Nanobody design against a bacterial ADP-ribose pyrophosphatase

The target is an ADP-ribose pyrophosphatase from a Gammaproteobacteria bacterium, and the binder is a 114-residue nanobody (VHH).

Target sequence: MKYSIIKQAPLYKGFFELSAYELRHDLFAGGECPVITRELLDRKDASGILPYDPERDEVVLIEQFRIGAMRNETGPWLIEVIAGYQEPDENPEQLVMREAIEEADCTVTDLVPMCHYHSSPGSSNEIIHLFLGRTCSEGLGGIHGLAHEGEDIRVHVVSSDTAFKWLDSGRIDSGMAIIALQWFRLNRDKIRHKWLPDGDKNPSTI

Starting nanobody: QVQLVESGGGLVQVGGSLRLSCVVSGSTFNFYSLGWYRQAPGKRREMVADILSYGRKYYAGSVKGRFTISRDNAKKTSYLQMNNVKPEDTGVYYCRLLAEEFYWGQGTQVTVSS

Computed backbone of the complex, before any changes:
């Protein structure tokens, strides 16, 4: 299956870049589509991390204003994972380690990759990378962010059970947070086994 | 068991070129990335280059434009092409696989001589 770009023209350049593409691509039944126009939001990739304290069974989440959520009747302050945009000379691991400190004063000692995915491939080229990170959650929480950039971040330290209740009730409705917490729910027991001292294994619990 | 075997290290003159290879053997689930890290004497191990499973590449600022990472998924091999090497590129180069956890090779010495 092949495609060709006939023309690419910028429509707007600000923090994001919007472009129009004229292109053709192969059809599943054979042949080529006619020349079509598509708009693409060209943006940096992003990476996110769910910090987890296995000793306390707590996760670290953040809350901040999101312009994309202004239609919400419950308001545009969303509970999310710690995340940031990719910088040119750091990989996704380095990014999430840095963002955890900057956004939540959270030191991460181990990482497990969850997944990577296209956030909205019909209109954007953004890839999102998600991680679980090991931390000690004691003393974390409160208000953080870079005030001169208008960043105002509330850090939530909650039990895994509380986070799952927030997920199930729809209080958490940010895509990164949903994916991260669903992954975490599926993998929590394996992670606890891996990260906690080998004190209670029961192989015969059927 | 997962094993990483680096090869291609050695002595290289300033401005010269060297190609490192890392072959991954054993059973792993879901590769995230296969990359190169280095450690000079008395320094911390630092990321040099990383290539993700779908081909996205990342480089440290100090090597961008001089080093090229590539990956052959069928052979489970990562390559680091080192061009225009400098004295500060001297160190032990480690292959790193990130999958369900971190896997490290034993390292290969690269020495840049004037």
């Amino acid at each position: 299956m092949k495609y060709s770009i006939i023309k690419q023209a910028p429509l707007y350049k600000g923090f994001f870049e919007l472009s129009a593409y004229e292109l053709r691509h192969d059809l599943f039944a054979g042949g080529e589509c006619p020349v079509i126009t598509r708009e693409l939001l060209d943006r940096k990739d992003a990476s996110g991390i769910l910090p987890y304290d296995p000793e306390r069974d707590e996760v670290v989440l953040i809350e901040q204003f999101r312009i994309g959520a202004m239609r919400n009747e419950t308001g545009p302050w969303l509970i999310e994972v710690i995340a940031g945009y990719q910088e040119p000379d750091e990989n996704p691991e380095q990014l999430v380690m840095r963002e955890a400190i900057e956004e939540a004063d959270c030191t991460v000692t181990d990482l497990v990759p969850m997944c990577h995915y296209h956030s909205s491939p019909g209109s954007s080229n953004e890839i999102i990378h998600l991680f679980l990170g090991r931390t000690c959650s004691e003393g974390l929480g409160g208000i953080h962010g870079l005030a001169h950039e208008g960043e105002d971040i509330r850090v939530h330290v909650v039990s895994s059970d509380t986070a799952f209740k927030w997920l199930d009730s729809g209080r958490i409705d940010s895509g990164m947070a949903i994916i991260a917490l669903q992954w975490f729910r599926l993998n929590r027991d394996k992670i606890r086994h891996k990260w906690l001292p080998d004190g209670d294994k029961n192989p015969s619990t059927i | 068991q997962v094993q990483l075997v680096e090869s291609g290290g050695g002595l290289v003159q300033v401005g010269g070129s060297l190609r490192l290879s890392c072959v991954v053997s054993g059973s792993t689930f879901n590769f995230y990335s296969l990359g190169w890290y280095r450690q000079a004497p008395g320094k911390r191990r630092e990321m040099v280059a990383d290539i993700l499973s779908y081909g996205r590449k990342y480089y440290a600022g100090s090597v961008k434009g001089r080093f090229t990472i590539s990956r052959d998924n069928a052979k489970k091999t990562s390559y680091l092409q080192m061009n225009n090497v400098k004295p500060e590129d001297t160190g032990v180069y480690y292959c790193r696989l990130l999958a369900e956890e971190f896997y490290w090779g034993q390292g290969t010495q690269v020495t840049v001589s004037s």

The site on the target spans a loop and the start of a helix (Gln86 to Met97), a strand surface including Leu111, Pro113, His116, Ile127, His129 and Phe131, and outlying charges such as Asp45 and Lys194. All structures and effects on binding described here are computed estimates, untested by experiment.

Residues are numbered sequentially along each chain, not by an antibody scheme. Every mutation is in the nanobody, and each trial is compared with the baseline, the best design up to that point.

Trial 1. Ser53→Thr/Glu101→Pro/Phe102→Gly sharply worsens predicted affinity. In the baseline, CDR2 Ser53 only grazes target His116, while in CDR3, Glu101 forms a salt bridge with target Lys194 and Phe102 rests on target Leu111. The variant cannot be placed reliably on the target. Losing a charge and a ring, or reshaping the loop with proline and glycine, could be responsible, but the mutations are not separated.

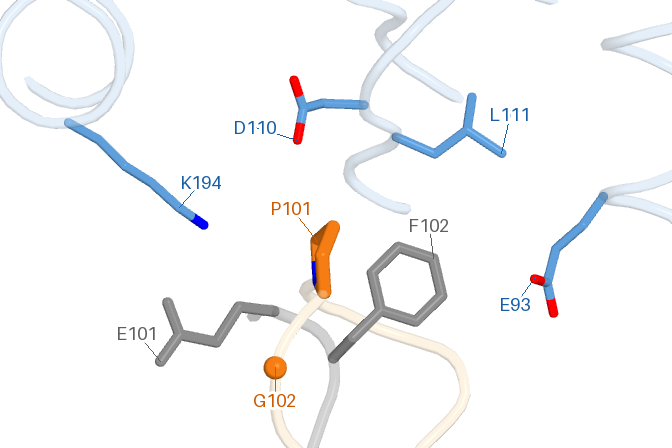
Glu101→Pro and Phe102→Gly laid onto the baseline pose near target Glu93, Leu111 and Lys194, with old side chains gray, new ones orange and target residues blue. Only one of the repeated predictions is pictured each time, with dashes for its possible hydrogen bonds; the text follows the consensus of the predictions, so the two can differ.

Trial 2. With Tyr58→Gln/Tyr59→Leu in CDR2, predicted binding moves steeply downward. Tyr58 originally lies against target Asn91 and Pro92, and Tyr59 brushes target Pro88 and Asp89. No dependable binding mode emerges for the variant. Aromatic rings sit well against proline, so the loss of Tyr58 is a plausible cause, though Leu59 may contribute.

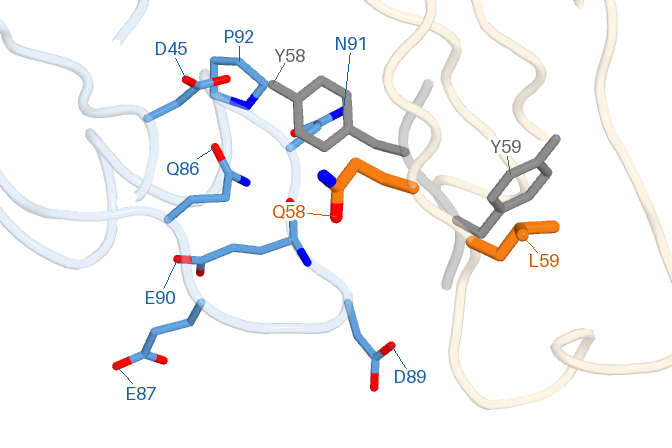
Tyr58→Gln and Tyr59→Leu beside target Gln86, Asp89, Asn91 and Pro92.

Trial 3. The Arg96→Tyr substitution in CDR3 is roughly neutral for predicted affinity, and the baseline stays. Arg96 forms a salt bridge with target Glu93, whereas tyrosine makes only glancing contact with Glu93 and Asn91. Nanobody Tyr37 also loses its hydrogen bond to target Asn91. In return, nanobody Ser33 hydrogen-bonds to target Glu93 and Tyr58 reaches target Gln86, which may offset the losses.

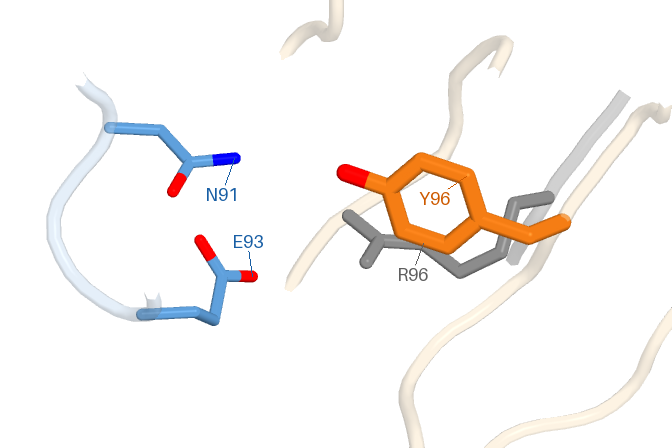
Arg96→Tyr with target Asn91 and Glu93.

Trial 4. Phe29→Ile leaves predicted affinity severely compromised. This CDR1 residue has no lasting contact with the target, yet the variant yields no reliable complex. The contacts do not explain the result.

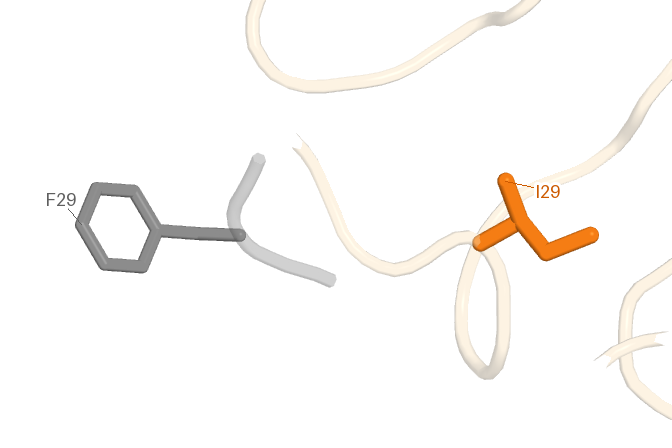
Phe29→Ile laid onto the baseline pose, with no target residue close enough to draw.

Trial 5. Tyr32→His/Phe102→His makes predicted affinity much worse. CDR1 Tyr32 covers target Pro113, His129 and Phe131, and Phe102 covers target Leu111. With both replaced, the model finds no convincing placement. Histidine is smaller and more polar than either residue and probably suits these largely nonpolar surfaces less well, although the blame cannot be divided.

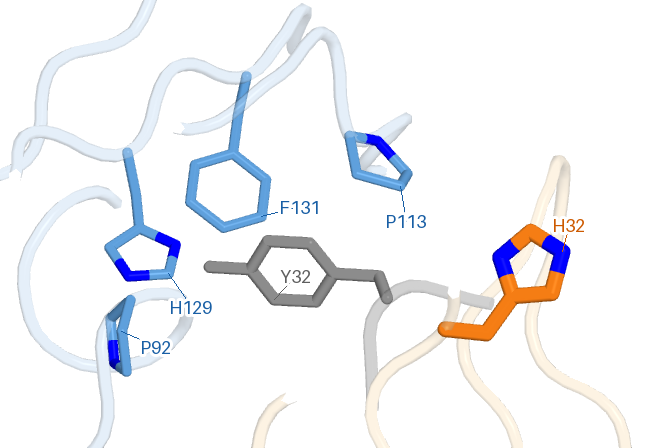
Tyr32→His with target Pro92, Pro113, His129 and Phe131.

Trial 6. For Arg56→Lys/Leu98→Lys, predicted binding moves in no clear direction, and neither mutation is kept. In CDR2, Lys56 preserves the arginine's salt bridge with target Asp45. In CDR3, Lys98 retains the leucine's contacts with target Glu93 and Pro113, reaches Phe131, and adds a salt bridge to Glu93 and a hydrogen bond to His129.

Among other shifts, nanobody Lys64 pairs with target Asp89, but Tyr32 leaves target Pro113 and Leu52 leaves target His129. These losses, or the cost of shielding a charge from water, may cancel the new bonds.

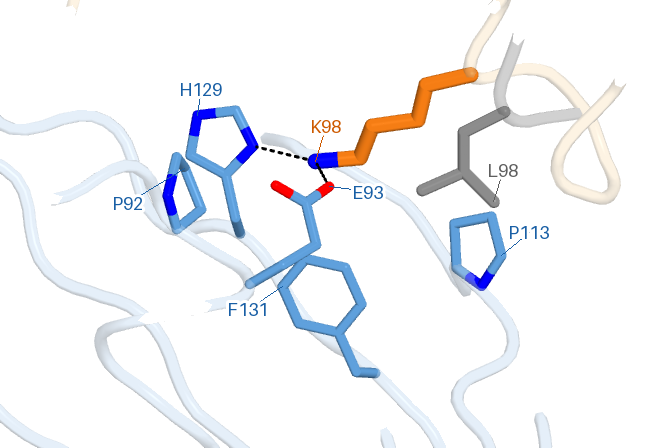
Leu98→Lys among target Glu93, Pro113, His129 and Phe131.

Trial 7. The CDR3 substitutions Arg96→Lys/Glu100→Gln/Glu101→Trp reduce predicted affinity. Lys96 keeps the salt bridge with target Glu93. However, Glu100's backbone hydrogen bond and Glu101's salt bridge to target Lys194 both disappear. Gln100 only skims the surface, and Trp101 lies against target Val112, Lys194 and Trp195. Removing both acids near target Lys190 and Lys194 may cost more than the tryptophan returns.

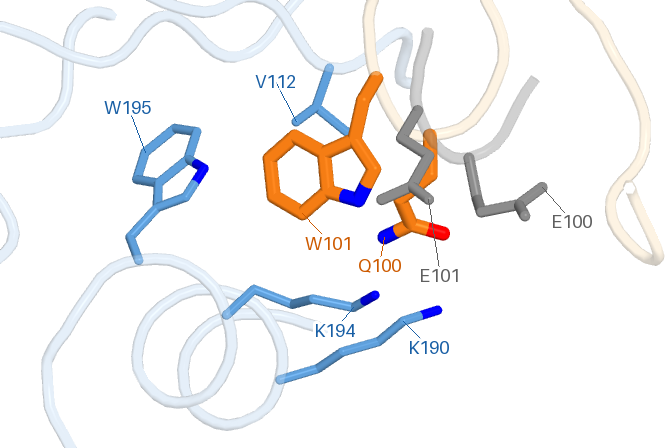
Glu100→Gln and Glu101→Trp near target Val112, Lys190, Lys194 and Trp195.

Trial 8. Arg56→Lys on its own improves predicted affinity and becomes the baseline. The arginine's salt bridge with target Asp45 goes, and this time the lysine has no persistent partner. Nanobody Phe102 gains contact with target Glu93. The contacts do not clearly account for the improvement, but the Asp45 bridge appears dispensable. Comparison with trial 6 suggests that Lys98 cancels the benefit there.

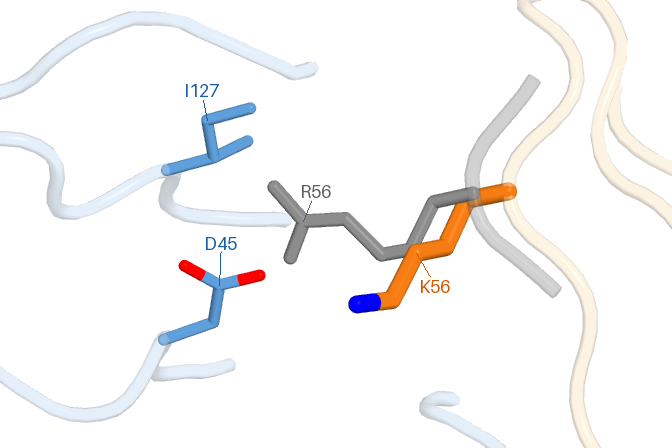
Arg56→Lys with target Asp45 and Ile127.

Trial 9. Thr28→Ser greatly worsens predicted affinity. The mutation removes just a methyl group from a CDR1 residue with no regular target contact, yet the nanobody no longer settles into a credible pose. Nothing at the interface explains this.

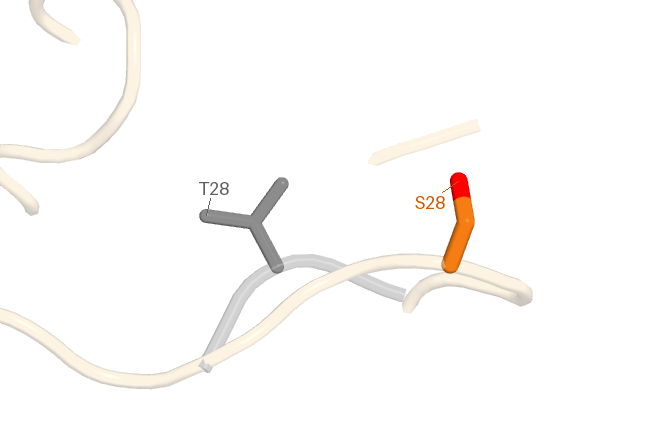
Thr28→Ser laid onto the baseline pose, with no target residue within drawing range.

Trial 10. With Phe29→Glu/Glu100→Asp, predicted binding moves upward, and both mutations join the baseline. Position 29 stays clear of the target before and after. Asp100 keeps a negative charge near target Lys194, but makes only light contact in place of Glu100's backbone hydrogen bond. Nanobody Leu98 gains contact with target Glu93 while Phe102 loses it.

These shifts give no clear reason for the gain, and neither mutation can be credited alone. Despite trial 4, position 29 evidently does not require phenylalanine.

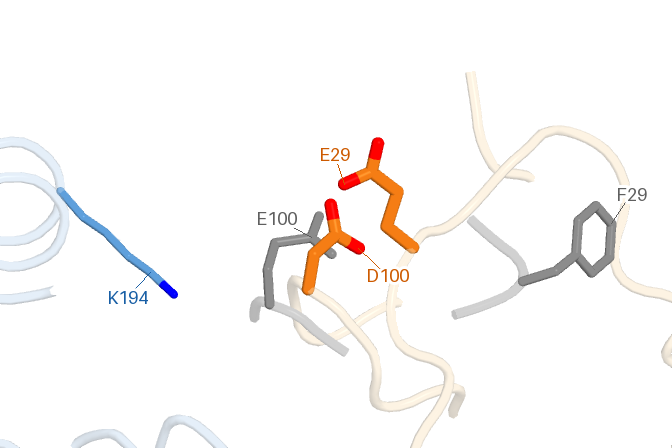
Phe29→Glu and Glu100→Asp, with target Lys194.

Trial 11. The Leu52→Phe substitution in CDR2 reduces predicted affinity. Leucine only grazes target His129, whereas phenylalanine presses against both His129 and Pro92. Nanobody Tyr32 also reaches target Cys115, and Phe102 regains target Glu93. The added contacts do not explain the decline, though the larger ring may crowd its neighbors.

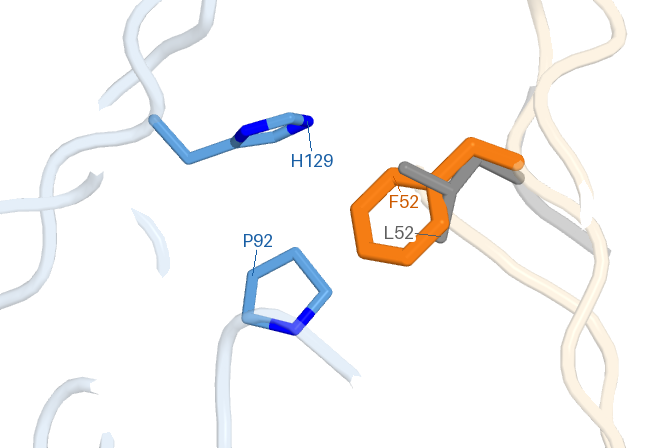
Leu52→Phe with target Pro92 and His129.

Trial 12. Predicted affinity for Tyr58→Trp/Leu98→Tyr/Phe102→Leu is heavily compromised. In the baseline, Tyr58 lies along target Gln86, Asn91 and Pro92, Leu98 sits against target Glu93 and Pro113, and Phe102 meets target Leu111. The variant has no trustworthy pose. Enlarging the first two side chains and shrinking the third may spoil the fit, but no single cause is isolated.

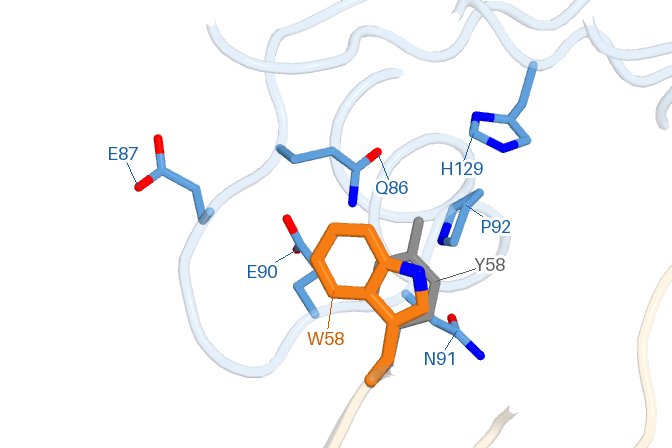
Tyr58→Trp near target Gln86, Asn91, Pro92 and His129.

Trial 13. Phe31→Tyr/Arg96→Lys/Phe102→Tyr improves predicted affinity, and all three mutations are carried forward. CDR1 position 31 has no stable target contact with either ring, and Lys96 maintains the salt bridge with target Glu93. Tyr102 keeps the contact with target Leu111 while also lying against Glu93 and hydrogen-bonding to it. Nanobody Glu101 loses its salt bridge with target Lys194.

Tyrosine offers a ring for the leucine and a hydroxyl for the carboxylate, which is an attractive explanation, although Tyr102 is not tested alone.

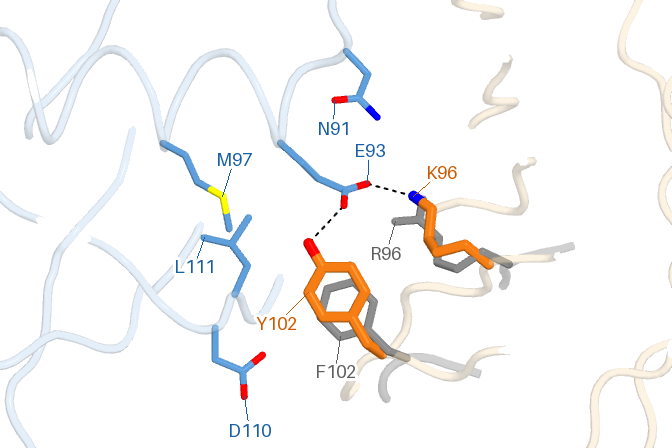
Arg96→Lys and Phe102→Tyr near target Asn91, Glu93, Met97 and Leu111.

Trial 14. With Asp50→Asn/Lys56→Asn in CDR2, predicted binding falls steeply. Asp50 hydrogen-bonds to target Asn91 but sits near the like charge of target Glu93. Asn50 keeps the bond and removes that charge, while Asn56 gives up the lysine's faint contact with target Asp45.

Around them, nanobody Tyr37 loses its hydrogen bond to target Asn91, Met47 loses contact with the same residue, and Tyr54 leaves target Ile127. Disruption of this network may outweigh any relief of repulsion, and either mutation could cause it.

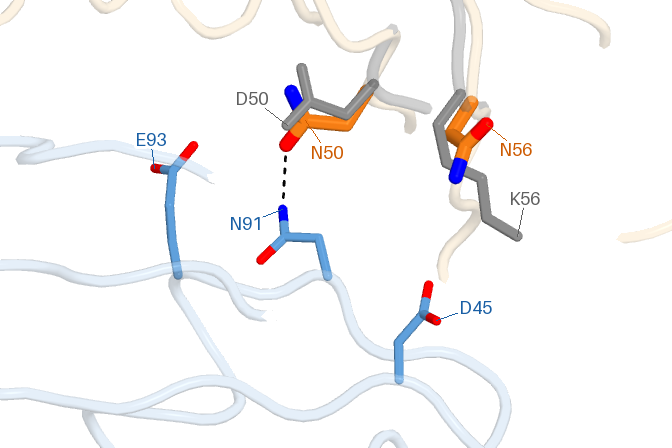
Asp50→Asn and Lys56→Asn with target Asp45, Asn91 and Glu93.

Trial 15. The Asn30→Ile/Leu98→Tyr substitutions strongly reduce predicted affinity. CDR1 Asn30 lightly touches target Pro113, and Leu98 fits against target Glu93 and Pro113. The variant's placement is too uncertain to give contacts. Tyr98 also appears in trial 12, which suggests that its ring is too bulky here, though both trials include other mutations.

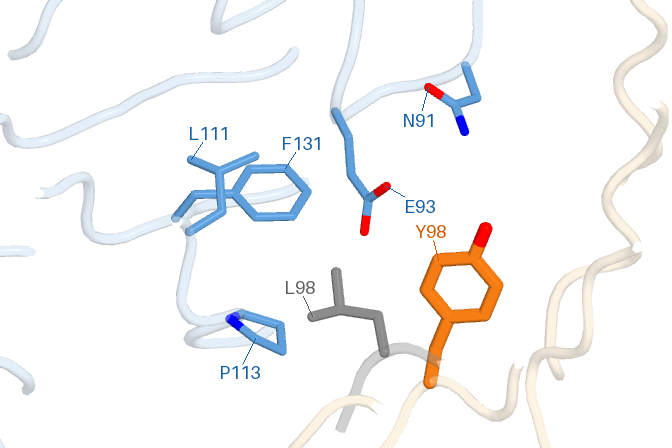
Leu98→Tyr among target Glu93, Leu111, Pro113 and Phe131.

The best design is that of trial 13, which carries Phe29→Glu/Phe31→Tyr/Arg56→Lys/Arg96→Lys/Glu100→Asp/Phe102→Tyr. It is predicted to bind far better than the starting nanobody, and its interface is modeled with confidence.

Final nanobody: QVQLVESGGGLVQVGGSLRLSCVVSGSTENYYSLGWYRQAPGKRREMVADILSYGKKYYAGSVKGRFTISRDNAKKTSYLQMNNVKPEDTGVYYCKLLADEYYWGQGTQVTVSS

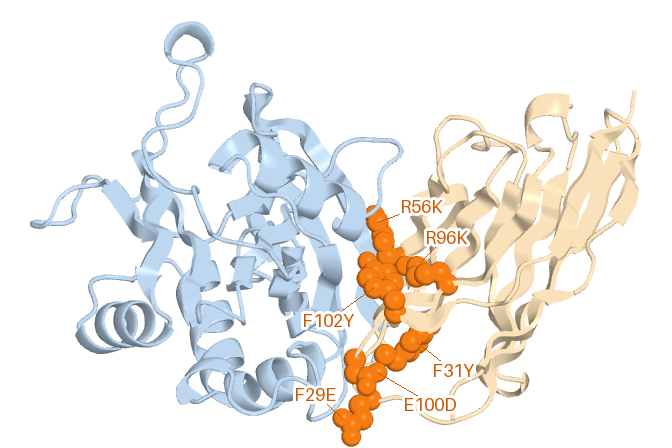
The final complex, with the target pale blue, the nanobody pale orange and the side chains that differ from the start as orange spheres.

The predictions favor a binder that surrounds target Asn91 and Glu93. Asn91 takes hydrogen bonds from nanobody Tyr37 and Asp50, with Met47 and Tyr58 alongside. Glu93 is met by a positive side chain at 96, a compact nonpolar leucine at 98, and a tyrosine at 102 that also covers target Leu111.

The target's strand surface appears to suit aromatic partners, with nanobody Tyr32 on Pro113 and Phe131, Tyr54 on His116 and Ile127, and both hydrogen-bonding to His129. At the edges, nanobody Lys64 pairs with target Asp89, and the backbone of Asp100 hydrogen-bonds to target Lys194 in the final model. Salt bridges to target Asp45 and Lys194 seem optional, although the variant lacking both acids at 100 and 101 fares worse.

The predictions disfavor phenylalanine at nanobody position 52, as well as serine at 28 and isoleucine at 29 despite their lack of target contact. On weaker evidence from combined mutations, they also argue against tyrosine at 98, replacing Tyr32 or Tyr58, giving up the large ring at 102, and neutralizing positions 50 and 56 together.